Designing a nanobody against Staphylococcus D-mannonate oxidoreductase

The target is D-mannonate oxidoreductase from Staphylococcus, possibly just one domain of it: MLQSLIIGMNQEKGEAVAKRIEGMGGKAIFIVANVIDKKAVEKAKTIVHNTFGKIDILINGAGENHP

The starting nanobody, numbered sequentially along its chain, is: QVQLQESGGGLVQAGGSLRLSCAASGSISSSNAMGWYRQAPGKEREFVAGITSGGRTDYADSVKGRFTISRDNAKNTVYLQMNSLKPEDTAVYYCAVAGIRIGSSWRFYSDLAAYWGQGTQVTVSS

All structures and changes in binding here are predictions, not measurements.

1. The first mutant makes two swaps in the nanobody's CDR3 loop, Ala98→Pro and Gly99→Pro, and is predicted to weaken binding. Ala98 only grazes the target's Val32, but Gly99 forms a backbone-to-backbone hydrogen bond with that strand residue. The mutant has no reliable pose, plausibly because proline lacks an amide hydrogen and restricts the backbone. The starting design remains the reference, the best so far and the base for the next mutant.

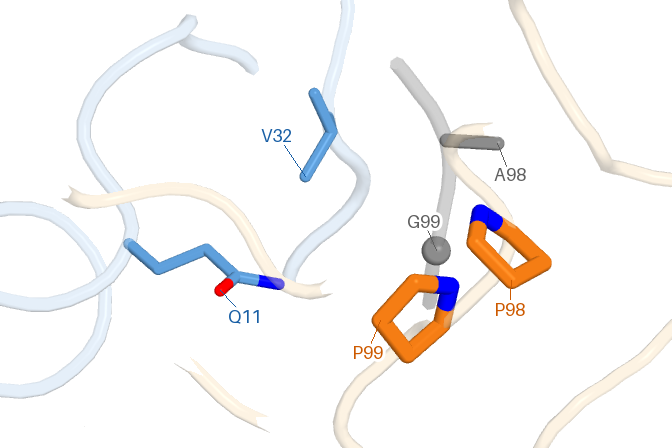
Gly99→Pro and Ala98→Pro near target Gln11 and Val32, with old side chains in gray, new ones in orange and target residues in blue. In every panel, a dashed line is a polar contact in that particular model; the description keeps to bonds found in a majority of the models.

2. With Ile100→Val and Leu112→Ile in CDR3, the modelled interaction gets stronger. Valine, one carbon smaller, still rests against the target's Ile31, while position 112 moves from Ala44 and Ile47 to Lys43 along a target helix. Elsewhere, the nanobody's Asn32 loses its hydrogen bond to the backbone of target Met9, and its Trp106 lets go of target Glu15. These contacts do not explain the gain, but both swaps enter the reference.

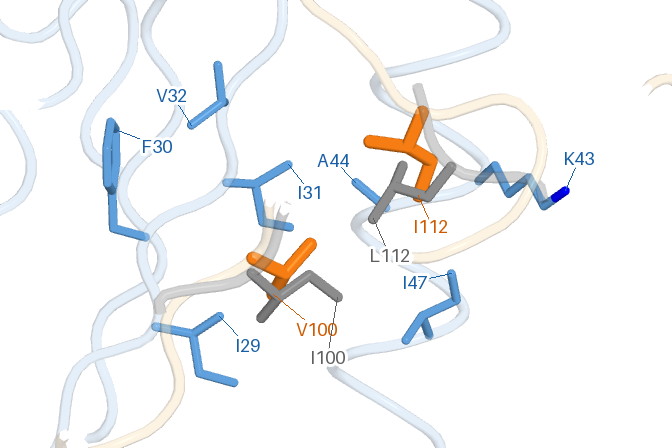
Leu112→Ile and Ile100→Val with target Ile31, Lys43, Ala44 and Ile47.

3. Combining Ser31→Lys in CDR1 with Ala98→Met, Val100→Ala and Ala113→Trp in CDR3 is expected to reduce affinity sharply. In the reference, Ser31 hydrogen-bonds to target Gln11 and Glu12, Val100 meets target Ile31, and both alanines lie close to target Val32. No dependable complex emerges. Large side chains may crowd the strand just as trimming Val100 removes hydrophobic contact, and the swaps are dropped.

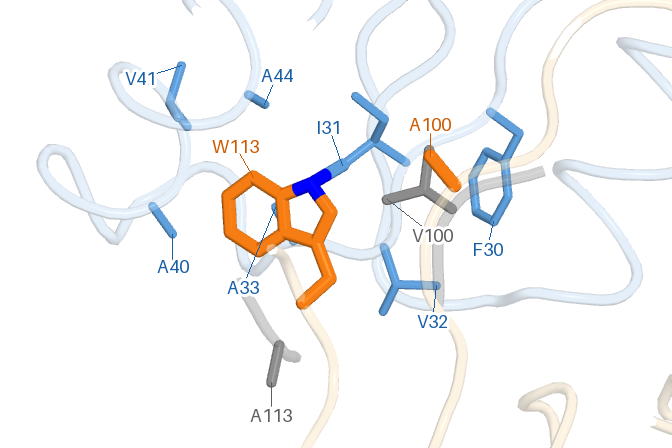
Ala113→Trp and Val100→Ala beside target Ile31, Val32 and Ala33.

4. Gly99→Leu and Asp111→Ala, both in CDR3, are predicted to weaken binding greatly. Asp111 only brushes the target's Ala40 and Lys43, whereas Gly99 pairs with the backbone of target Val32. Such a close approach may leave no room for leucine, though the mutant cannot be placed with confidence and neither swap is tested alone. The reference stands.

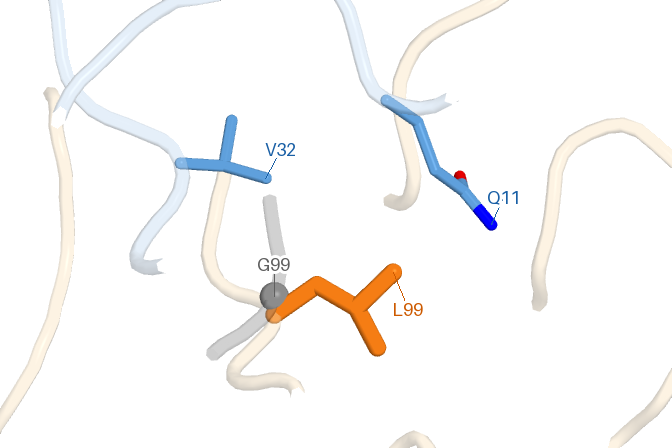
Gly99→Leu next to target Gln11 and Val32.

5. Four CDR3 swaps, Val100→Thr, Trp106→Gln, Ser110→Tyr and Ile112→Val, make the modelled interaction much weaker. Val100 had covered target Ile31, and Trp106 had lain against target Gln11, Phe30 and Val32. Ser110, through its backbone, and Ile112 had both engaged target Lys43. Polar replacements probably suit the hydrophobic strand poorly, but there is no trustworthy pose to check, and nothing is kept.

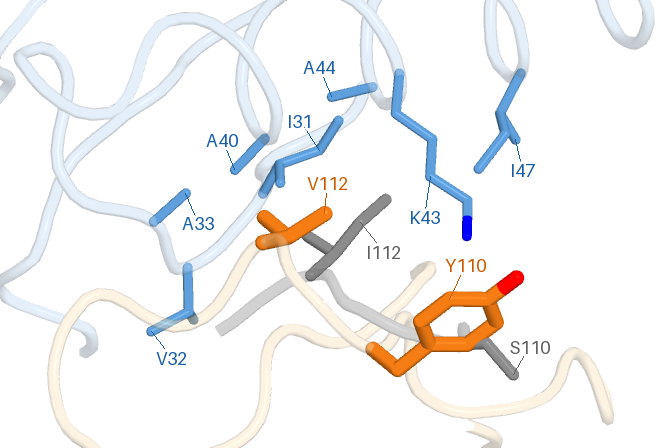
Ile112→Val and Ser110→Tyr, laid onto the reference pose, near target Ala40, Lys43 and Ile47.

6. The next mutant carries Ser53→Glu in CDR2 with Val97→Pro, Ile102→Leu and Ala114→Phe in CDR3, and its expected affinity is far lower. Ser53 and Val97 had little contact to lose, but Ile102 sat against target Ile29, and Ala114 against target Met9, Val32 and Ala33. The new arrangement is uncertain. A proline distorting the base of CDR3 is one possible cause, and the reference is unchanged.

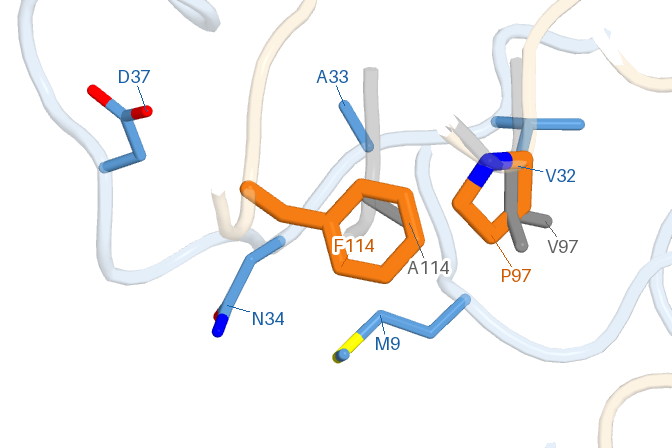
Ala114→Phe and Val97→Pro, overlaid on the reference pose, with target Met9, Val32 and Ala33.

7. Asn32→Thr in CDR1 and Trp106→His in CDR3 are predicted to weaken binding by a wide margin. Asn32 only skims the target's Gln11 in the reference, while Trp106 spans target Gln11, Phe30 and Val32. Histidine's smaller, more polar ring may be unable to cover that patch. The mutant finds no convincing fit, and both swaps are discarded.

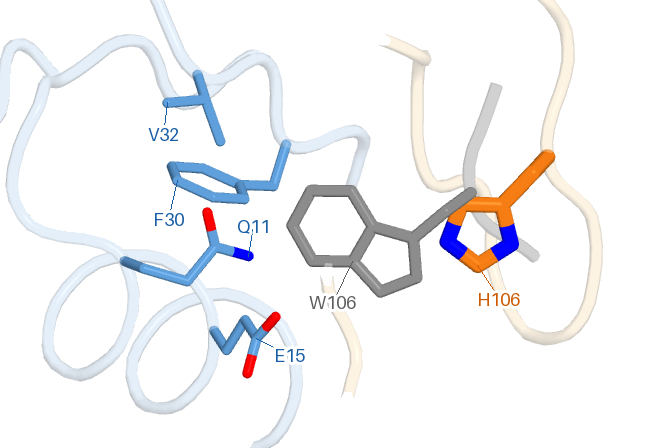
Trp106→His among target Gln11, Glu15, Phe30 and Val32.

8. Ser53→Thr in CDR2, together with Gly103→Lys and Ile112→Leu in CDR3, is expected to enhance affinity. The restored leucine trades target Lys43 for Ile31 and Ala40, natural partners for a nonpolar side chain. Thr53 lightly touches target Gln11 and Glu15 where serine had no steady contact, and Lys103, like the glycine, only grazes target Glu22 and Ala28. The nanobody's Glu44 also gains a salt bridge to target Lys43, and its Asn32 settles against target Gln11. The credit cannot be divided, and all three swaps join the reference.

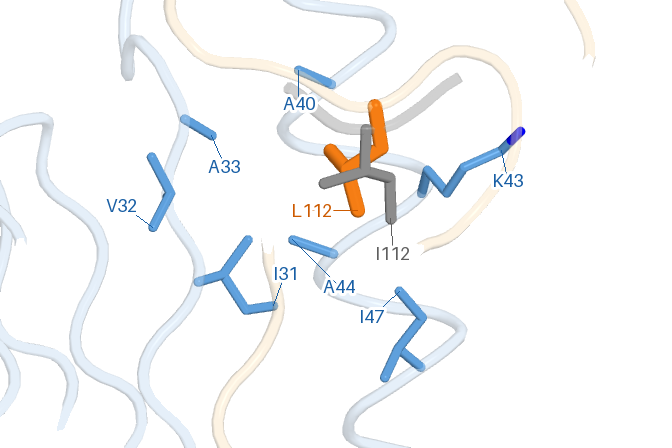
Ile112→Leu with target Ile31, Ala40 and Lys43.

9. After Gly99→Pro, Lys103→Gly, Trp106→Gly and Leu112→Ala in CDR3, the modelled interaction gets far weaker. Lys103 made little contact, but the other swaps remove the ring lying on target Phe30, shorten the side chain reaching target Ile31 and Ala40, and constrain the backbone paired with target Val32. Any of these could explain why no reliable pose appears. The reference stays.

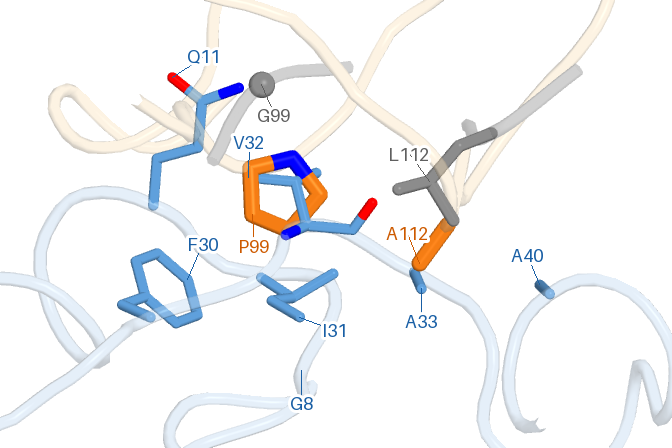
Leu112→Ala and Gly99→Pro, placed on the reference pose, by target Ile31, Val32 and Ala40.

10. Ser31→Thr in CDR1, with Leu112→Phe and Tyr115→Asp in CDR3, is expected to reduce affinity substantially. Ser31 had no steady partner, Leu112 lay against target Ile31 and Ala40, and Tyr115 against target Met9. A charged aspartate beside that methionine could be costly, but the mutant's placement is too uncertain to say. It is set aside.

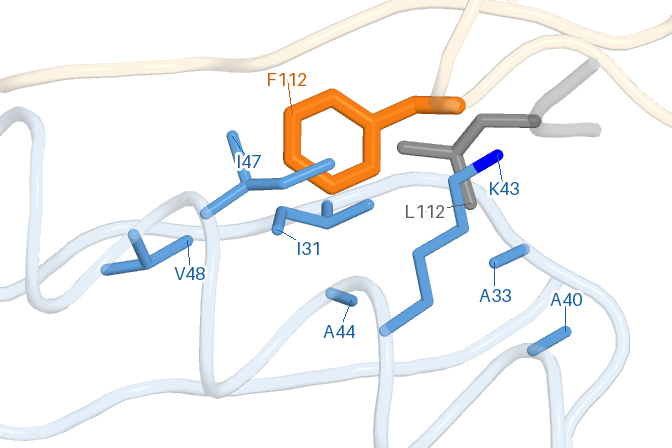
Leu112→Phe near target Ile31, Ala40 and Ile47.

11. With Thr53→Tyr in CDR2 and Ala98→Leu and Asp111→Asn in CDR3, predicted binding is much weaker. Ala98 had made a backbone hydrogen bond to target Gln11, which Thr53 also brushed, while Asp111 just reached target Lys43. Two larger side chains may overfill the space around that glutamine. No credible complex results, so the reference holds.

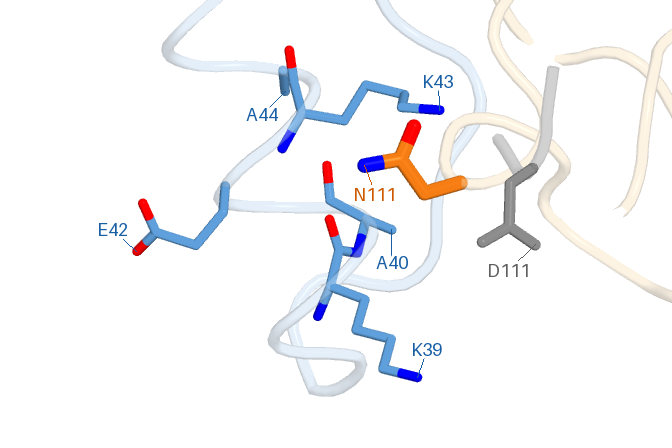
Asp111→Asn, superimposed on the reference pose, beside target Ala40 and Lys43.

12. Ala33→Pro in CDR1 and Leu112→Phe, Ala114→Tyr and Tyr115→Leu in CDR3 are predicted to strengthen binding. The pose shifts. Position 112 leaves target Ile31 and Ala40 for Ile47 and Phe52, a hydrophobic patch suited to an aromatic ring. Tyr114 keeps target Met9 and Ala33, gives up Val32 and reaches Asn34 and Ala40. Pro33 rests on target Gln11 and Val32, replacing alanine's backbone hydrogen bond to Gln11.

   Position 115 loses target Met9, but the nanobody's Ile28 now meets it, and its Ser31 and Asn32 gain hydrogen bonds to the target's backbone. In exchange, the nanobody's Glu44 loses its salt bridge, and its Asn32 and Ala98 lose their contacts with target Gln11. All four swaps pass into the reference. Phe112 also appeared in mutant 10, so its value probably depends on the swaps around it.

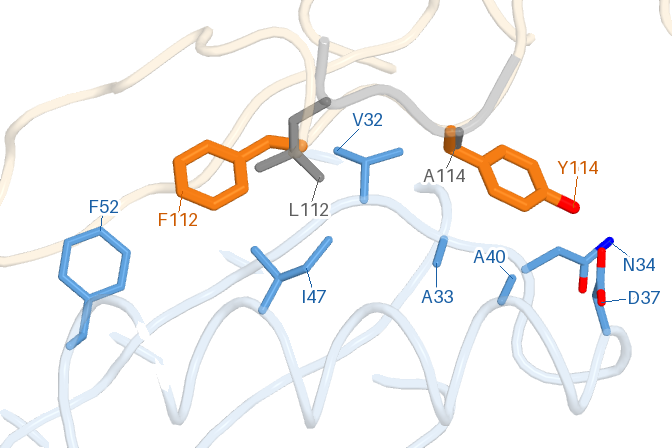
Ala114→Tyr and Leu112→Phe, with the old nanobody laid onto the new pose, near target Asn34, Ala40, Ile47 and Phe52.

13. The modelled interaction gets much weaker with Thr52→Gln in CDR2 and Val97→Ile, Asp111→Ile and Tyr114→Glu in CDR3. Thr52 and Val97 had only glancing contacts, Asp111 leaned on target Ile47, and Tyr114 covered target Met9, Ala33, Asn34 and Ala40. Glutamate is probably a poor substitute for a ring on that mostly nonpolar surface. The mutant has no dependable pose and is dropped.

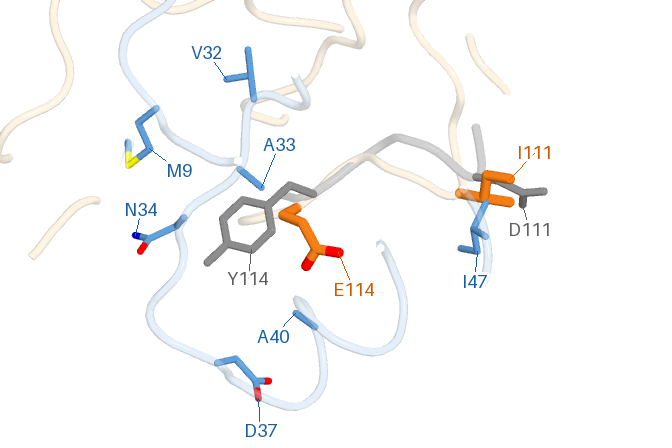
Tyr114→Glu and Asp111→Ile with target Met9, Ala33, Asp37 and Ile47.

14. Val100→Thr, Arg101→Phe, Ile102→Asn and Tyr114→Asp, all in CDR3, are expected to reduce affinity steeply. In the reference, Arg101 forms salt bridges with target Glu15 and Glu22, while Val100 and Ile102 together cover target Ile29, Ile31 and Phe52. The swaps invert this nonpolar, charged, nonpolar pattern and remove the ring at 114. That mismatch may be why no clear fit is found, and the reference is retained.

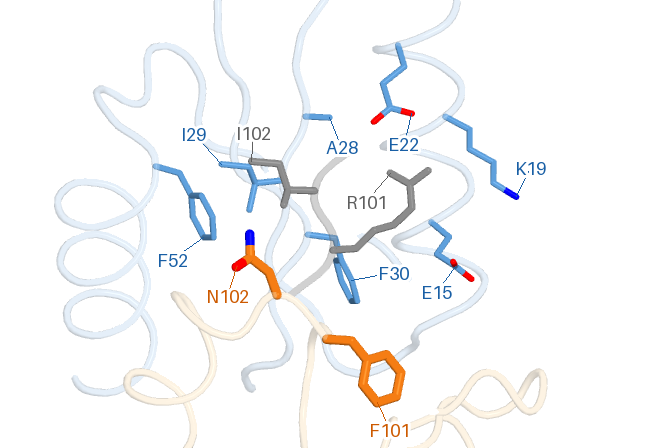
Arg101→Phe and Ile102→Asn, laid onto the reference pose, facing target Glu15, Glu22, Ile29 and Phe52.

15. One swap in each CDR, Pro33→Met, Thr52→Asn and Arg101→Lys, is predicted to weaken binding severely. Pro33 had nestled against target Gln11 and Val32, with Thr52 just reaching the glutamine. Lysine keeps the charge at 101 but lacks arginine's broad guanidinium group, which may be needed to bridge both target glutamates. Methionine crowding CDR1 is also possible, since the pose is unresolved. None is carried forward.

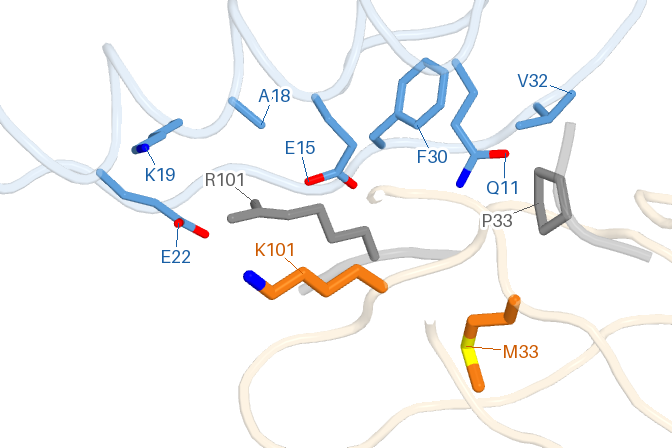
Arg101→Lys and Pro33→Met with target Gln11, Glu15, Glu22 and Val32.

16. Thr52→Val and Thr53→Tyr in CDR2, plus Arg101→Met and Asp111→Arg in CDR3, leave the modelled interaction far weaker. Thr52 is peripheral, but in this reference Thr53 hydrogen-bonds to target Gln11 and fits against it, where tyrosine may be too bulky. Methionine cannot form the salt bridges of Arg101, and position 111 reverses charge beside target Ile47. No reliable complex is obtained, and the reference stands.

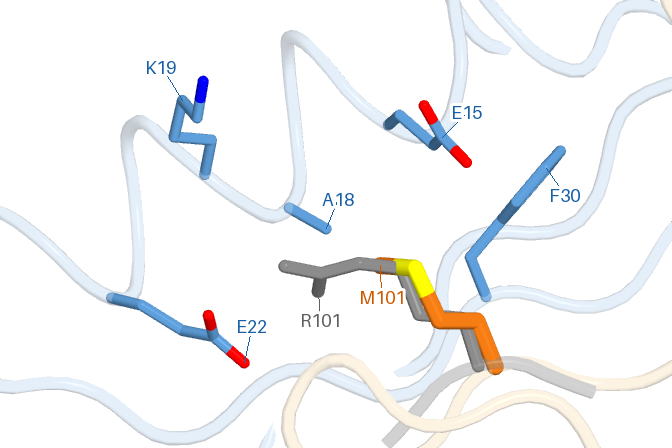
Arg101→Met beside target Glu15, Glu22 and Phe30.

17. Ser31→Thr in CDR1 and Tyr114→Ala in CDR3 are expected to reduce affinity. Thr31 preserves the backbone hydrogen bond to target Gln11. Ala114 keeps target Met9 and Ala33 and picks up Val32, but no longer reaches Asn34 or Ala40. The nanobody's Ile28, Asn32 and Phe112 lose contact with target Met9, Val32 and Phe52, respectively. New contacts, from Trp106 to target Val32 and from Asp111 and Phe112 to target Lys43, apparently fail to compensate. The missing ring is the likelier cause, though it is not isolated, and neither swap is kept.

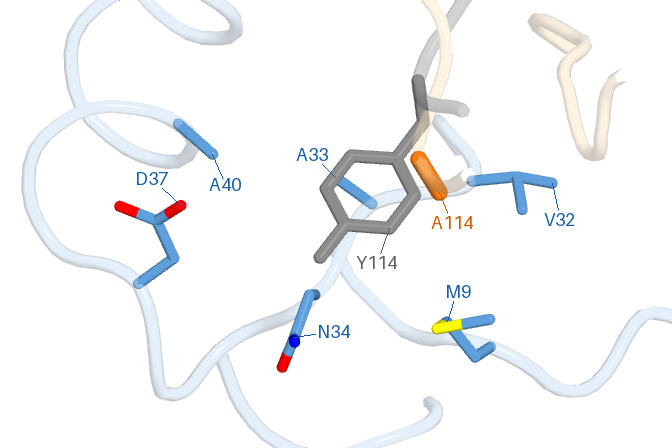
Tyr114→Ala among target Met9, Ala33, Asn34 and Ala40.

18. With Asn32→Ser and Pro33→Asn in CDR1 and Arg101→Trp and Phe112→Gln in CDR3, binding is predicted to weaken greatly. Asn32 had hydrogen-bonded to the backbone of target Met9 and Asn10, and Pro33 had met target Gln11 and Val32. Tryptophan offers the target's glutamates no charge, and glutamine likely suits target Ile47 and Phe52 poorly. The mutant cannot be positioned reliably, leaving the reference in place.

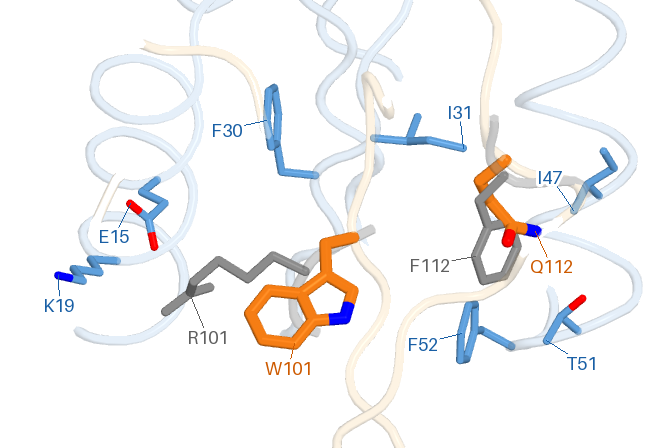
Arg101→Trp and Phe112→Gln, overlaid on the reference pose, with target Glu15, Phe30, Ile47 and Phe52.

The best design overall is mutant 12: QVQLQESGGGLVQAGGSLRLSCAASGSISSSNPMGWYRQAPGKEREFVAGITTGGRTDYADSVKGRFTISRDNAKNTVYLQMNSLKPEDTAVYYCAVAGVRIKSSWRFYSDFAYLWGQGTQVTVSS

It differs from the start by Ala33→Pro, Ser53→Thr, Ile100→Val, Gly103→Lys, Leu112→Phe, Ala114→Tyr and Tyr115→Leu. Its predicted binding is far stronger than the starting design's, and its interface is modelled with moderate confidence.

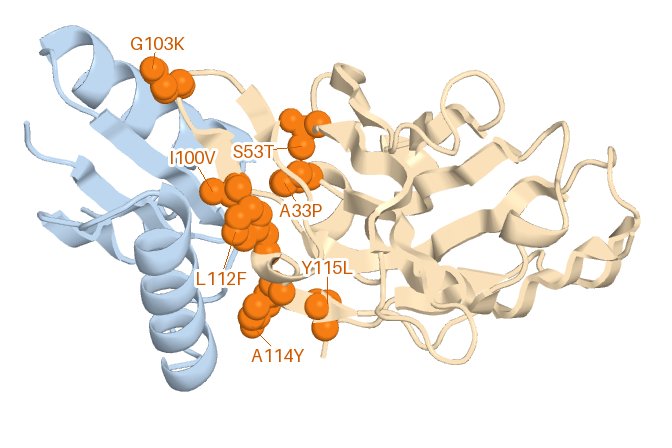
The whole final complex, with the target in pale blue, the nanobody in pale orange and side chains that differ from the start as orange spheres.

The predictions favor a CDR3 that runs along the target's strand, with Gly99 and Arg101 pairing with the backbones of target Val32 and Phe30. They favor arginine at 101 to bridge target Glu15 and Glu22, flanked by branched hydrophobic residues at 100 and 102 for target Ile29, Ile31 and Phe52. Aromatic rings extend the interface: Trp106 on target Gln11, Glu15 and Phe30, Phe112 on target Ile47 and Phe52, and Tyr114 across target Met9, Ala33, Asn34 and Ala40. In the nanobody's other loops, Ile28 and the compact Ser31, Asn32, Pro33 and Thr53 hold the target from Met9 to Gln11.

The same predictions argue against proline or bulk at nanobody positions 98 and 99, replacing Arg101, shrinking Trp106, polar residues at 100, 102 or 112, and acidic ones at 114. Because every mutant combines several swaps, these preferences are inferences from recurring patterns and modelled contacts.